Student: Which surface does this minibinder cover? The target is a bacterial zinc ribbon-containing protein, or possibly one domain of it.

Target: MKIKEKTHQYRRNFKAVFVCEHCGYELEDWGYDDANYHENVIPNMKCPKCGKSSGKVTSRPDVPAGVVL

Starting binder: GGPPPMGLTVREFILWYIDAEKSEARALGGELADRFIARLDRIKAKVEKMSEKEAEKFLERVNEFITREMNEIEAAAQ

Computed backbone of the complex, before any changes:
């Protein structure tokens, strides 16, 4: 899963919508703004619907298809 | 330090957040930190009695307080 958007920020904690890059499942949960969380936790976060993870250590979100272009 | 557990309710997050910031303030030390920790203990006791609806309304207020106080404590510790 990856961060779709942060909805709120609480110092180093945040609330965000996470999205599965494989099946599009979304969930809202807490997160943490440190290197370990972004590099190791999020890339290995399995989607509760399809069971797949991102597998990328750091990634910029892809440009949404058809939104800008 | 570290991320909050996944799946916390807002009330549970506030309790976790208070404990995390108390730990950080304690590591910095000083009179501002000691007063902040004592205040957070009183706030924690109130949050433990809140409904989820009350906690959702309270989160922004407690975050404003924590953010302000931690900025002062961090500045004093330099």
């Amino acid at each position: 899963m990856k961060i779709k958007e942060k909805t709120h920020q609480y110092r180093r904690n945040f609330k965000a919508v996470f999205v599965c890059e494989h099946c599009g499942y979304e969930l809202e949960d807490w997160g943490y703004d440190d290197a370990n969380y972004h590099e190791n936790v999020i890339p290995n976060m399995k989607c509760p619907k399809c069971g797949k993870s991102s597998g990328k250590v750091t990634s910029r979100p892809d440009v949404p298809a058809g939104v800008v272009l | 330090g570290g991320p909050p557990p996944m799946g916390l309710t807002v009330r549970e997050f506030i309790l976790w957040y208070i404990d995390a910031e108390k730990s950080e303030a304690r590591a910095l030390g000083g009179e501002l930190a000691d007063r902040f920790i004592a205040r957070l203990d009183r706030i924690k006791a109130k949050v433990e009695k809140m409904s989820e609806k009350e906690a959702e309304k309270f989160l922004e207020r407690v975050n404003e307080f924590i953010t302000r106080e931690m900025n002062e404590i961090e500045a004093a510790a330099q």

Tutor: It covers the target's stretch from Y10 to N13, the strand running from D29 to Y32, and nearby Y37 and M45, a mixture of aromatic, polar and charged groups. Nothing here is measured in a lab: structures and outcomes alike are computer predictions. Each design mutates the binder and is compared with the best so far, the working design.

Student: Take F13Y. In the binder's first helix, F13 rests against the target's Y10, N13 and W30. What does an added hydroxyl do?

Tutor: It is predicted to be very damaging, and no reliable binding pose emerges. The ring may occupy a snug site with little room for a polar tip.

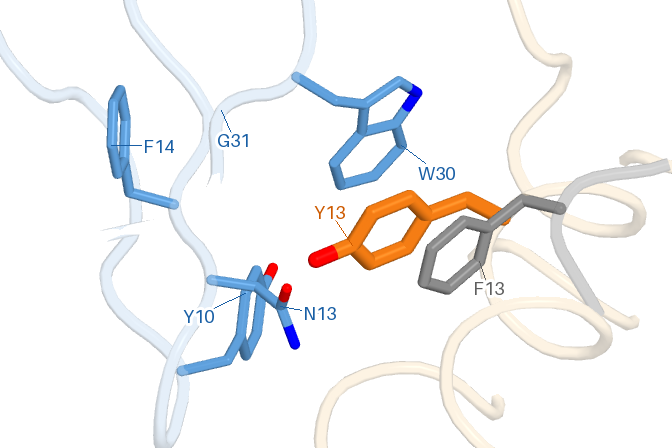
F13Y by the target's Y10, N13 and W30, with the old side chain gray, the new one orange and target residues blue. The close-ups each come from a single predicted structure, whose polar contacts are dashed; the text counts only contacts that most of the models share.

Student: What about N63K? N63, in the third helix, lies against the target's Y10.

Tutor: This is predicted to be severely damaging too, leaving the binder's placement uncertain. A long, positive lysine may fit poorly where a compact amide sat, especially near the target's R11.

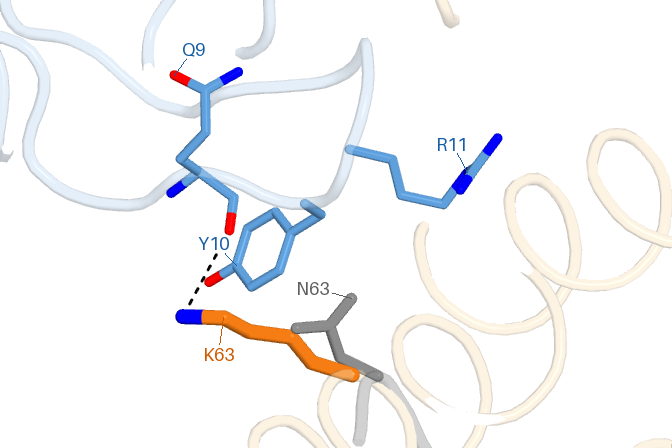
N63K beside the target's Q9, Y10 and R11.

Student: E60, on the same helix, hydrogen-bonds to the target's Y10. How does E60Q fare?

Tutor: The mutation is predicted to be tolerated, with no real change, so the starting binder remains the working design. Q60 makes no lasting contact with the target, which suggests that the hydrogen bond contributes little.

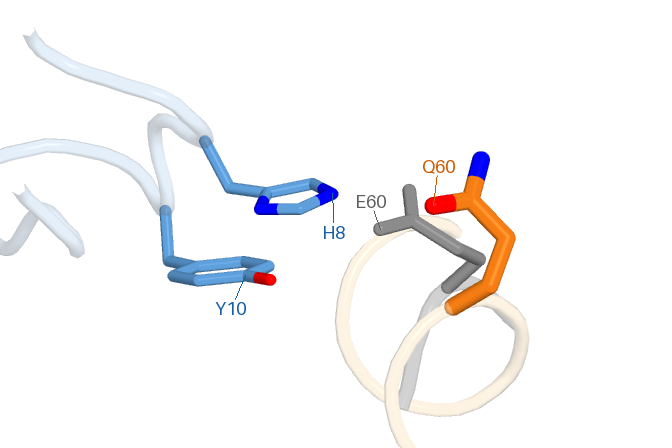
E60Q near the target's H8 and Y10.

Student: E21K reverses a charge in the first helix, where E21 leans on the target's R11 and forms a salt bridge with it.

Tutor: That reversal is predicted to be damaging. No dependable pose remains, plausibly because attraction to the arginine becomes repulsion.

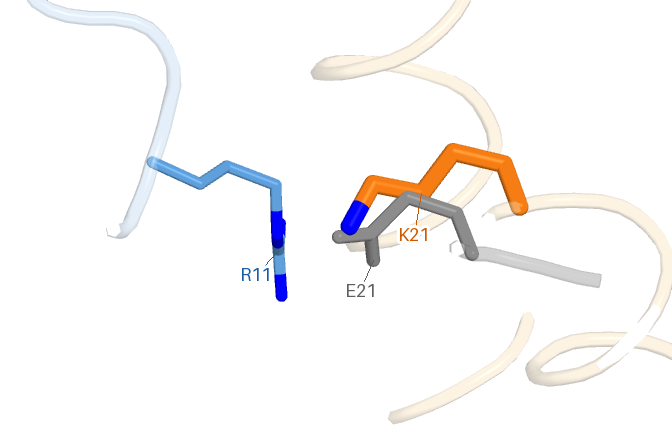
E21K opposite the target's R11.

Student: Would F13H suit the site formed by the target's Y10, N13 and W30, where the phenylalanine sits?

Tutor: Histidine is predicted to be damaging, though less so than tyrosine, and the complex is again poorly defined. Both rings are more polar than phenylalanine's, so the site seems to prefer a plain hydrocarbon.

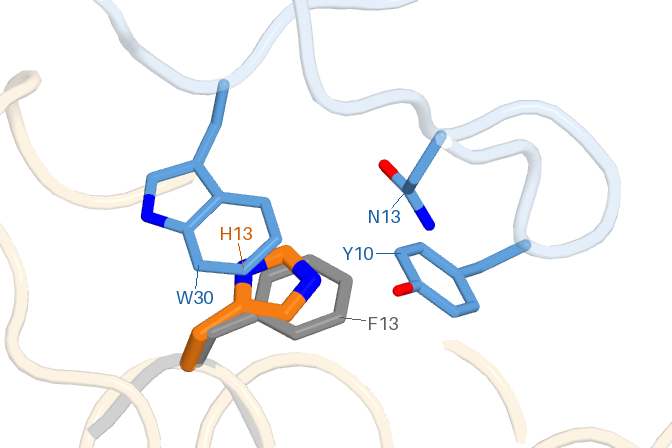
F13H laid onto the earlier design's pose, with the target's Y10, N13 and W30.

Student: In the binder's opening loop, the backbone of G7 hydrogen-bonds to the target's D29. What happens with G7F?

Tutor: Adding the ring is predicted to be damaging, with no trustworthy pose. Glycine takes little space and allows unusual backbone angles, and either property could help the loop approach the target's strand.

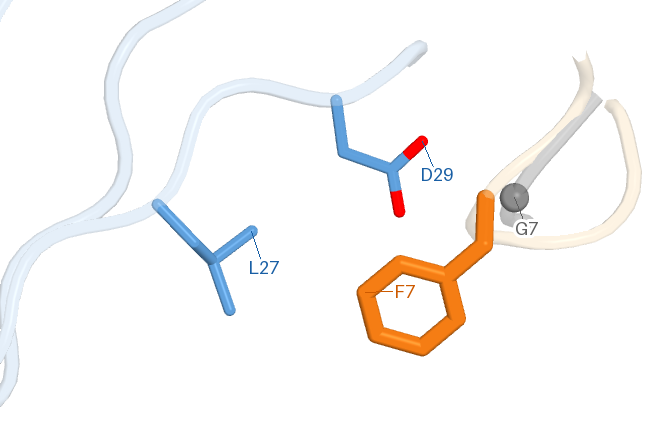
G7F near the target's L27 and D29.

Student: Now consider E24A, N63I and E74D together. E24 in the first helix forms salt bridges with the target's R11 and R12, N63 touches its Y10, and E74 in the third helix pairs with its R11.

Tutor: The combination is predicted to be highly damaging, and the binder finds no convincing position. Removing an acid, replacing an amide with a branched hydrocarbon and shortening another acid could each matter, but their effects cannot be separated.

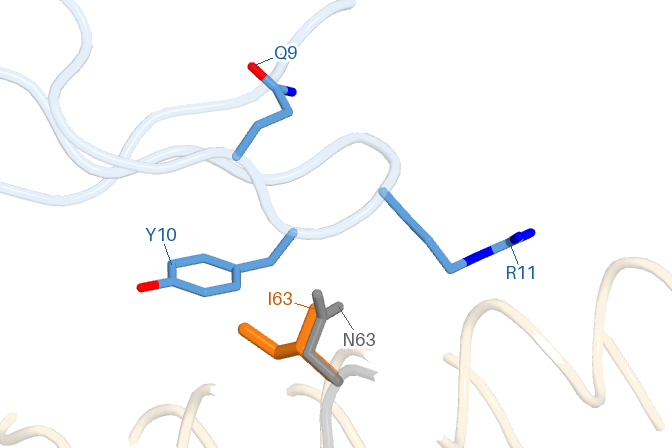
N63I laid onto the earlier design's pose, with the target's Q9, Y10 and R11.

Student: G7R puts a positive charge where the glycine backbone meets the target's D29. What follows?

Tutor: Despite that nearby acid, it is predicted to be damaging, and the pose is unresolved. With both arginine and phenylalanine faring poorly, bulk or lost flexibility looks likelier than charge as the cause.

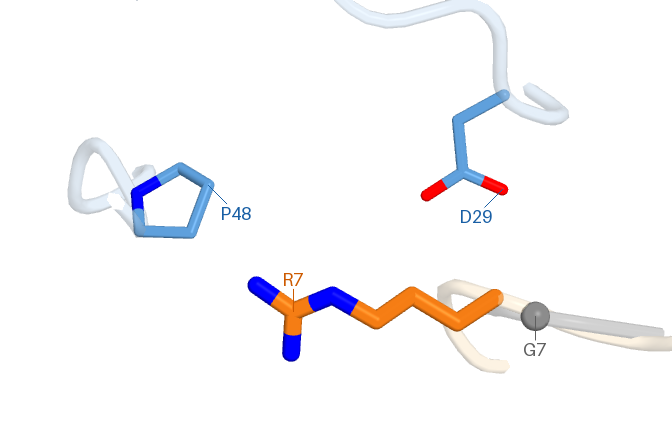
G7R near the target's D29 and P48.

Student: Y17, in the first helix, sits against the target's Y10 and R11. What about Y17W?

Tutor: Tryptophan is predicted to be advantageous, and this becomes the working design. W17 touches the same residues, perhaps offering a broader face to the tyrosine ring and the flat, charged end of the arginine. The binder's E60 loses its hydrogen bond to the target's Y10, again suggesting that bond is dispensable.

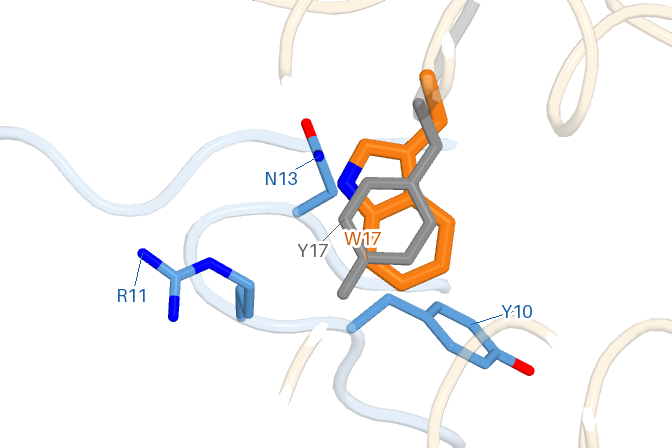
Y17W with the target's Y10, R11 and N13.

Student: In the opening loop, P3 touches the target's Y32 and Y37. How does P3W compare?

Tutor: It is predicted to be advantageous, so W3 joins W17 in the working design. It keeps both tyrosine contacts and reaches the target's V41, while the binder's P4 picks up the target's G31. The large ring probably covers more of this hydrophobic patch than proline can.

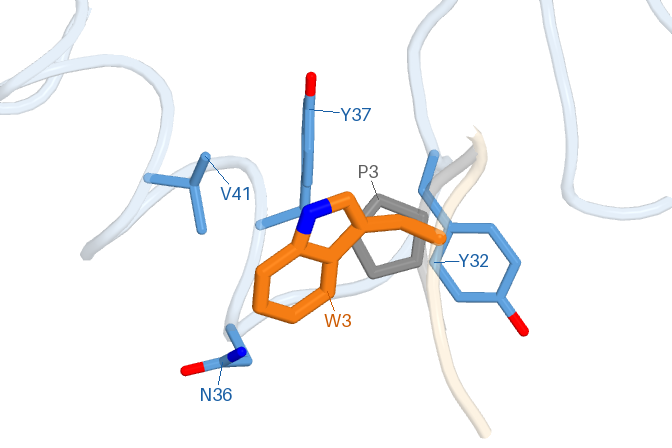
P3W with the target's Y32, N36, Y37 and V41.

Student: Suppose F13Y comes with E21S and E24H. F13 meets the target's Y10, N13 and W30, while E21 pairs with its R11, and E24 with its R11 and R12.

Tutor: Together they are predicted to be very damaging, with no credible pose. F13Y alone did comparable harm earlier, so this says little about the separate cost of losing the acids.

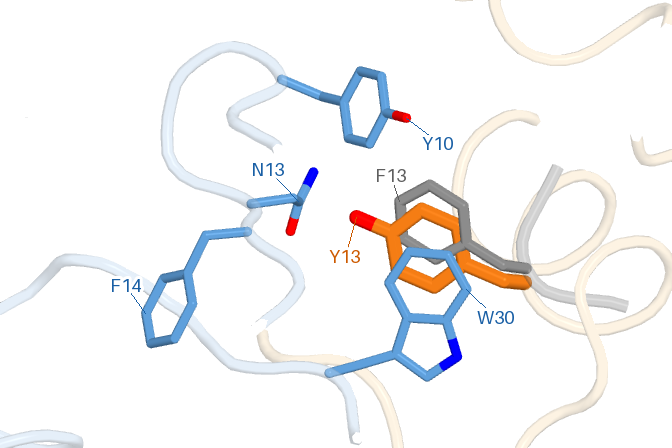
F13Y with the target's Y10, N13, F14 and W30.

Student: E74 has a salt bridge to the target's R11. What does reversing its charge with E74K do?

Tutor: The swap is predicted to be advantageous and enters the working design. K74 hydrogen-bonds to the backbone of L69, the target's last residue, but also sits near the like charges of R11 and R12, and the binder's P4 loses the target's G31. The new bond may compensate, though these contacts do not clearly explain the gain.

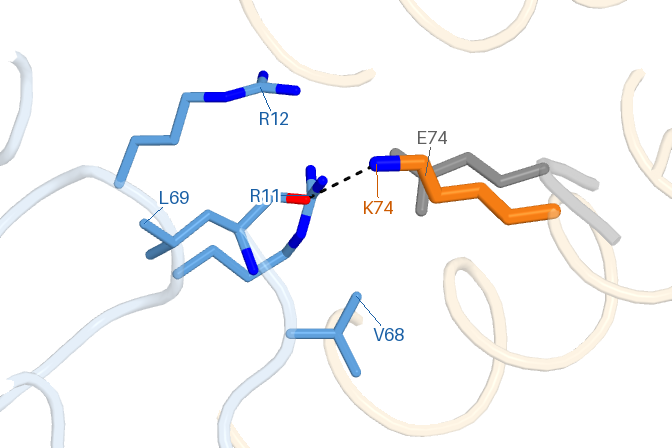
E74K among the target's R11, R12, V68 and L69.

Student: R61, in the third helix, has no persistent contact with the target. And R61Q?

Tutor: It is predicted to be tolerated, making little difference, and is not carried forward. Q61 also stays clear of the target, so the interface probably does not depend on this charge.

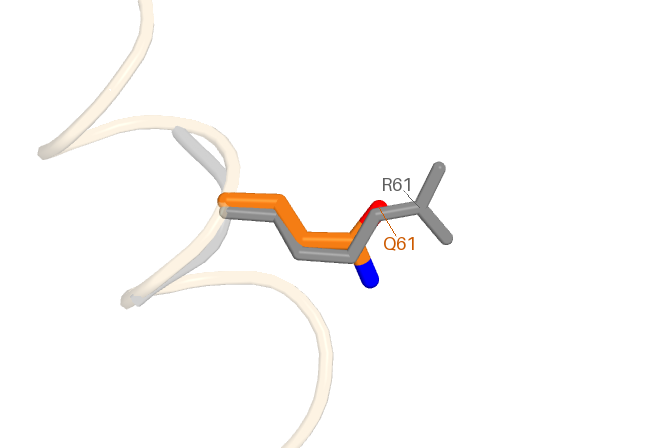
R61Q, with no target residue close enough to draw.

Student: How does F13Y alone behave now that the binder carries W3, W17 and K74? F13 still lies against the target's Y10, N13 and W30.

Tutor: Once more it is predicted to be strongly damaging, without a reliable pose. Gains elsewhere apparently cannot offset a hydroxyl at this site.

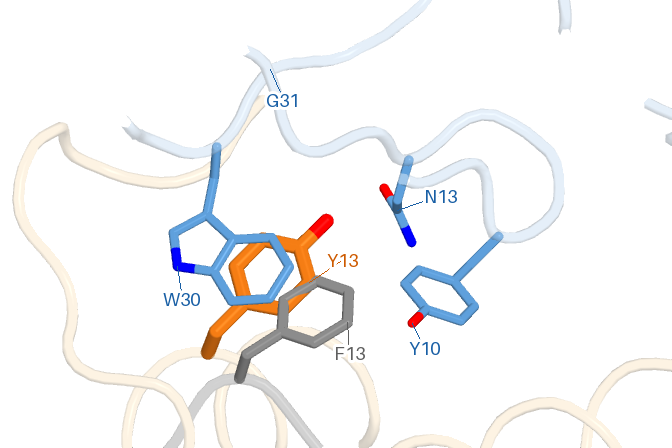
F13Y beside the target's Y10, N13, W30 and G31.

Student: K57A trims a third-helix lysine that makes no regular contact with the target. Does it matter?

Tutor: Alanine is predicted to be tolerated, with essentially the same result, and the working design keeps K57. A57 also lacks a stable contact, which fits a position outside the interface.

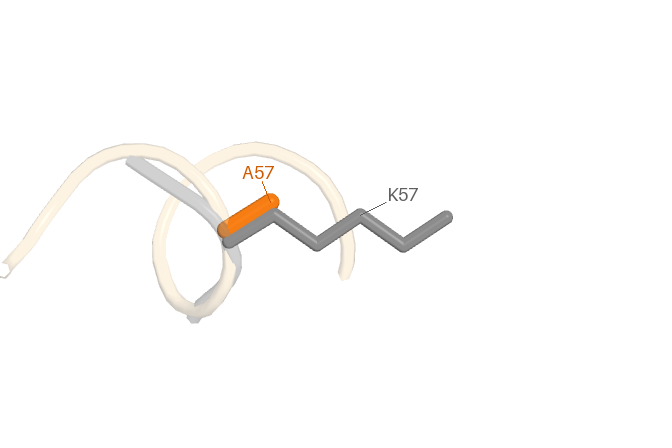
K57A, with no target residue in drawing range.

Student: What about V10S, E60N and M70E together? V10 in the first helix touches the target's W30, E60 now only grazes its H8 and Y10, and M70 in the third helix lies along its R11.

Tutor: This set is predicted to be severely damaging. S10 hardly reaches the target's W30, and N60 only brushes its Y10. The binder's E70 gains a salt bridge to R11 and its T67 touches that arginine, but E21 and E24 lose their bridges to it. Lost hydrophobic contact or competition for the arginine could be responsible, and no single mutation can be blamed.

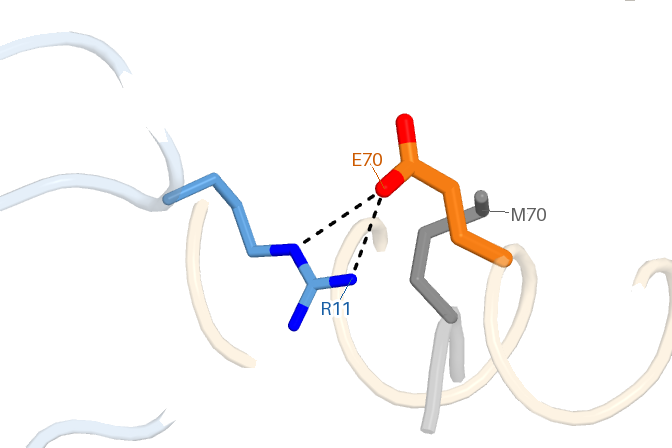
M70E beside the target's R11.

Student: F13L puts a non-aromatic hydrophobic side chain where the ring meets the target's Y10, N13 and W30. How does it fare?

Tutor: Leucine is predicted to be very damaging. Of those partners, L13 keeps only W30. The binder's P4 and V10 lose W30, and P4 also loses N13, while its W16 and W17 pick up the target's Y32 and N13, respectively. Taken with tyrosine and histidine, this suggests the site needs both a flat ring and a nonpolar surface.

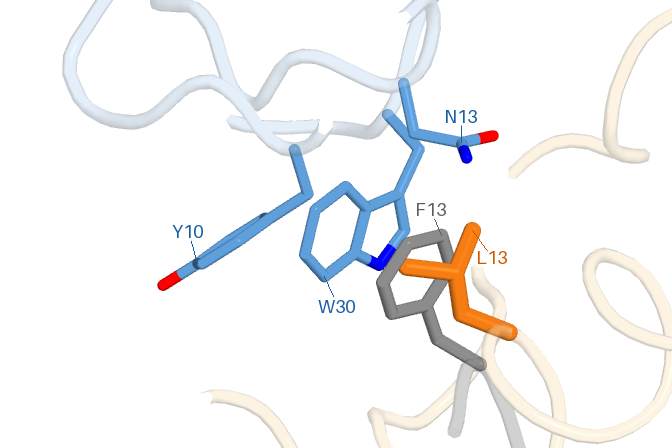
F13L with the target's Y10, N13 and W30.

Student: Consider M6L, E48K and K74L. M6 in the opening loop touches the target's D29 and M45, and E48 in the second helix has no lasting target contact. K74 bonds to the target's L69 backbone, close to R11 and R12.

Tutor: The trio is predicted to be advantageous and becomes the working design. L6 keeps the same partners, K48 stays off the interface, and L74 just skims the target's R11 and V68, while the binder's I66 now meets R11. Removing a positive charge beside the arginines may help, but no mutation can be credited individually.

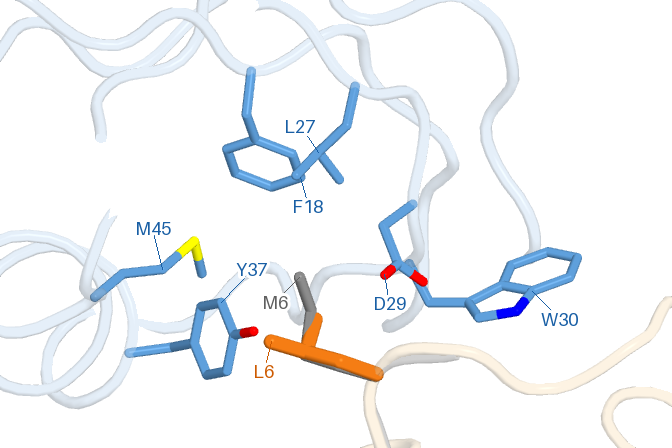
M6L near the target's D29, W30, Y37 and M45.

Student: W3 covers the target's Y32, Y37 and V41. What does W3M do?

Tutor: Methionine is predicted to be highly damaging. M3 touches the same residues, but the binder's L6 loses the target's M45, and L8 no longer rests against the target's W30. The broad, rigid tryptophan may hold the whole loop in place better than a flexible chain does.

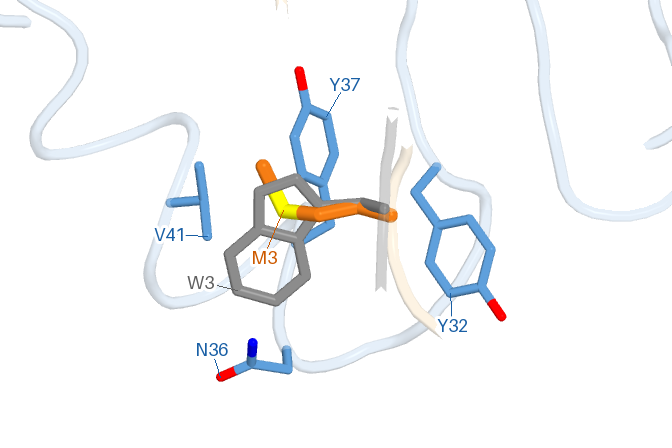
W3M with the target's Y32, N36, Y37 and V41.

Student: Which design comes out best overall?

Tutor: The one carrying P3W, M6L, Y17W, E48K and E74L relative to the start. It is predicted to be far better than the starting binder, and its modelled interface is well defined.

Final binder: GGWPPLGLTVREFILWWIDAEKSEARALGGELADRFIARLDRIKAKVKKMSEKEAEKFLERVNEFITREMNEILAAAQ

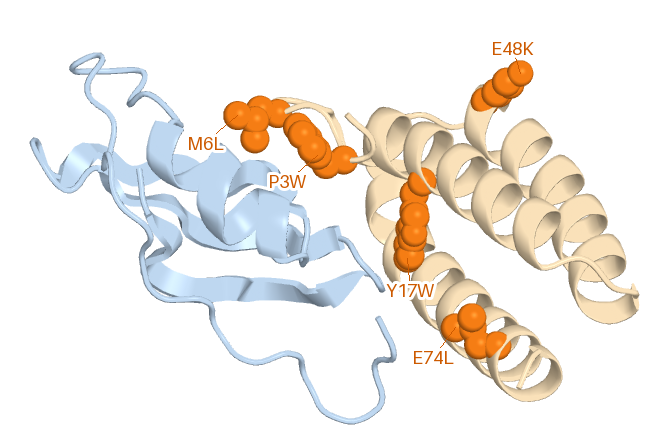
The final complex, with the target pale blue, the binder pale orange and side chains that differ from the start as orange spheres.

Student: So what does this target want from a binder?

Tutor: The predictions favor aromatic anchors: phenylalanine at binder position 13 against the target's Y10, N13 and W30, tryptophan at 17 against Y10 and R11, and tryptophan at 3 over Y32, Y37 and V41. They also favor glycine at 7, whose backbone bonds to the target's D29, and an acid at 21 facing R11. The binder's N63, which finally touches the target's Y10 and bonds to the Q9 backbone, is worth keeping. So are its V10, E24 and M70, though those were changed only in combinations.

Binder position 74 needs no acid, and 57, 60 and 61 each accept the substitution tried. The predictions argue against polar rings or leucine at 13, bulk at 7, lysine at 21 or 63, and giving up the ring at 3 for methionine.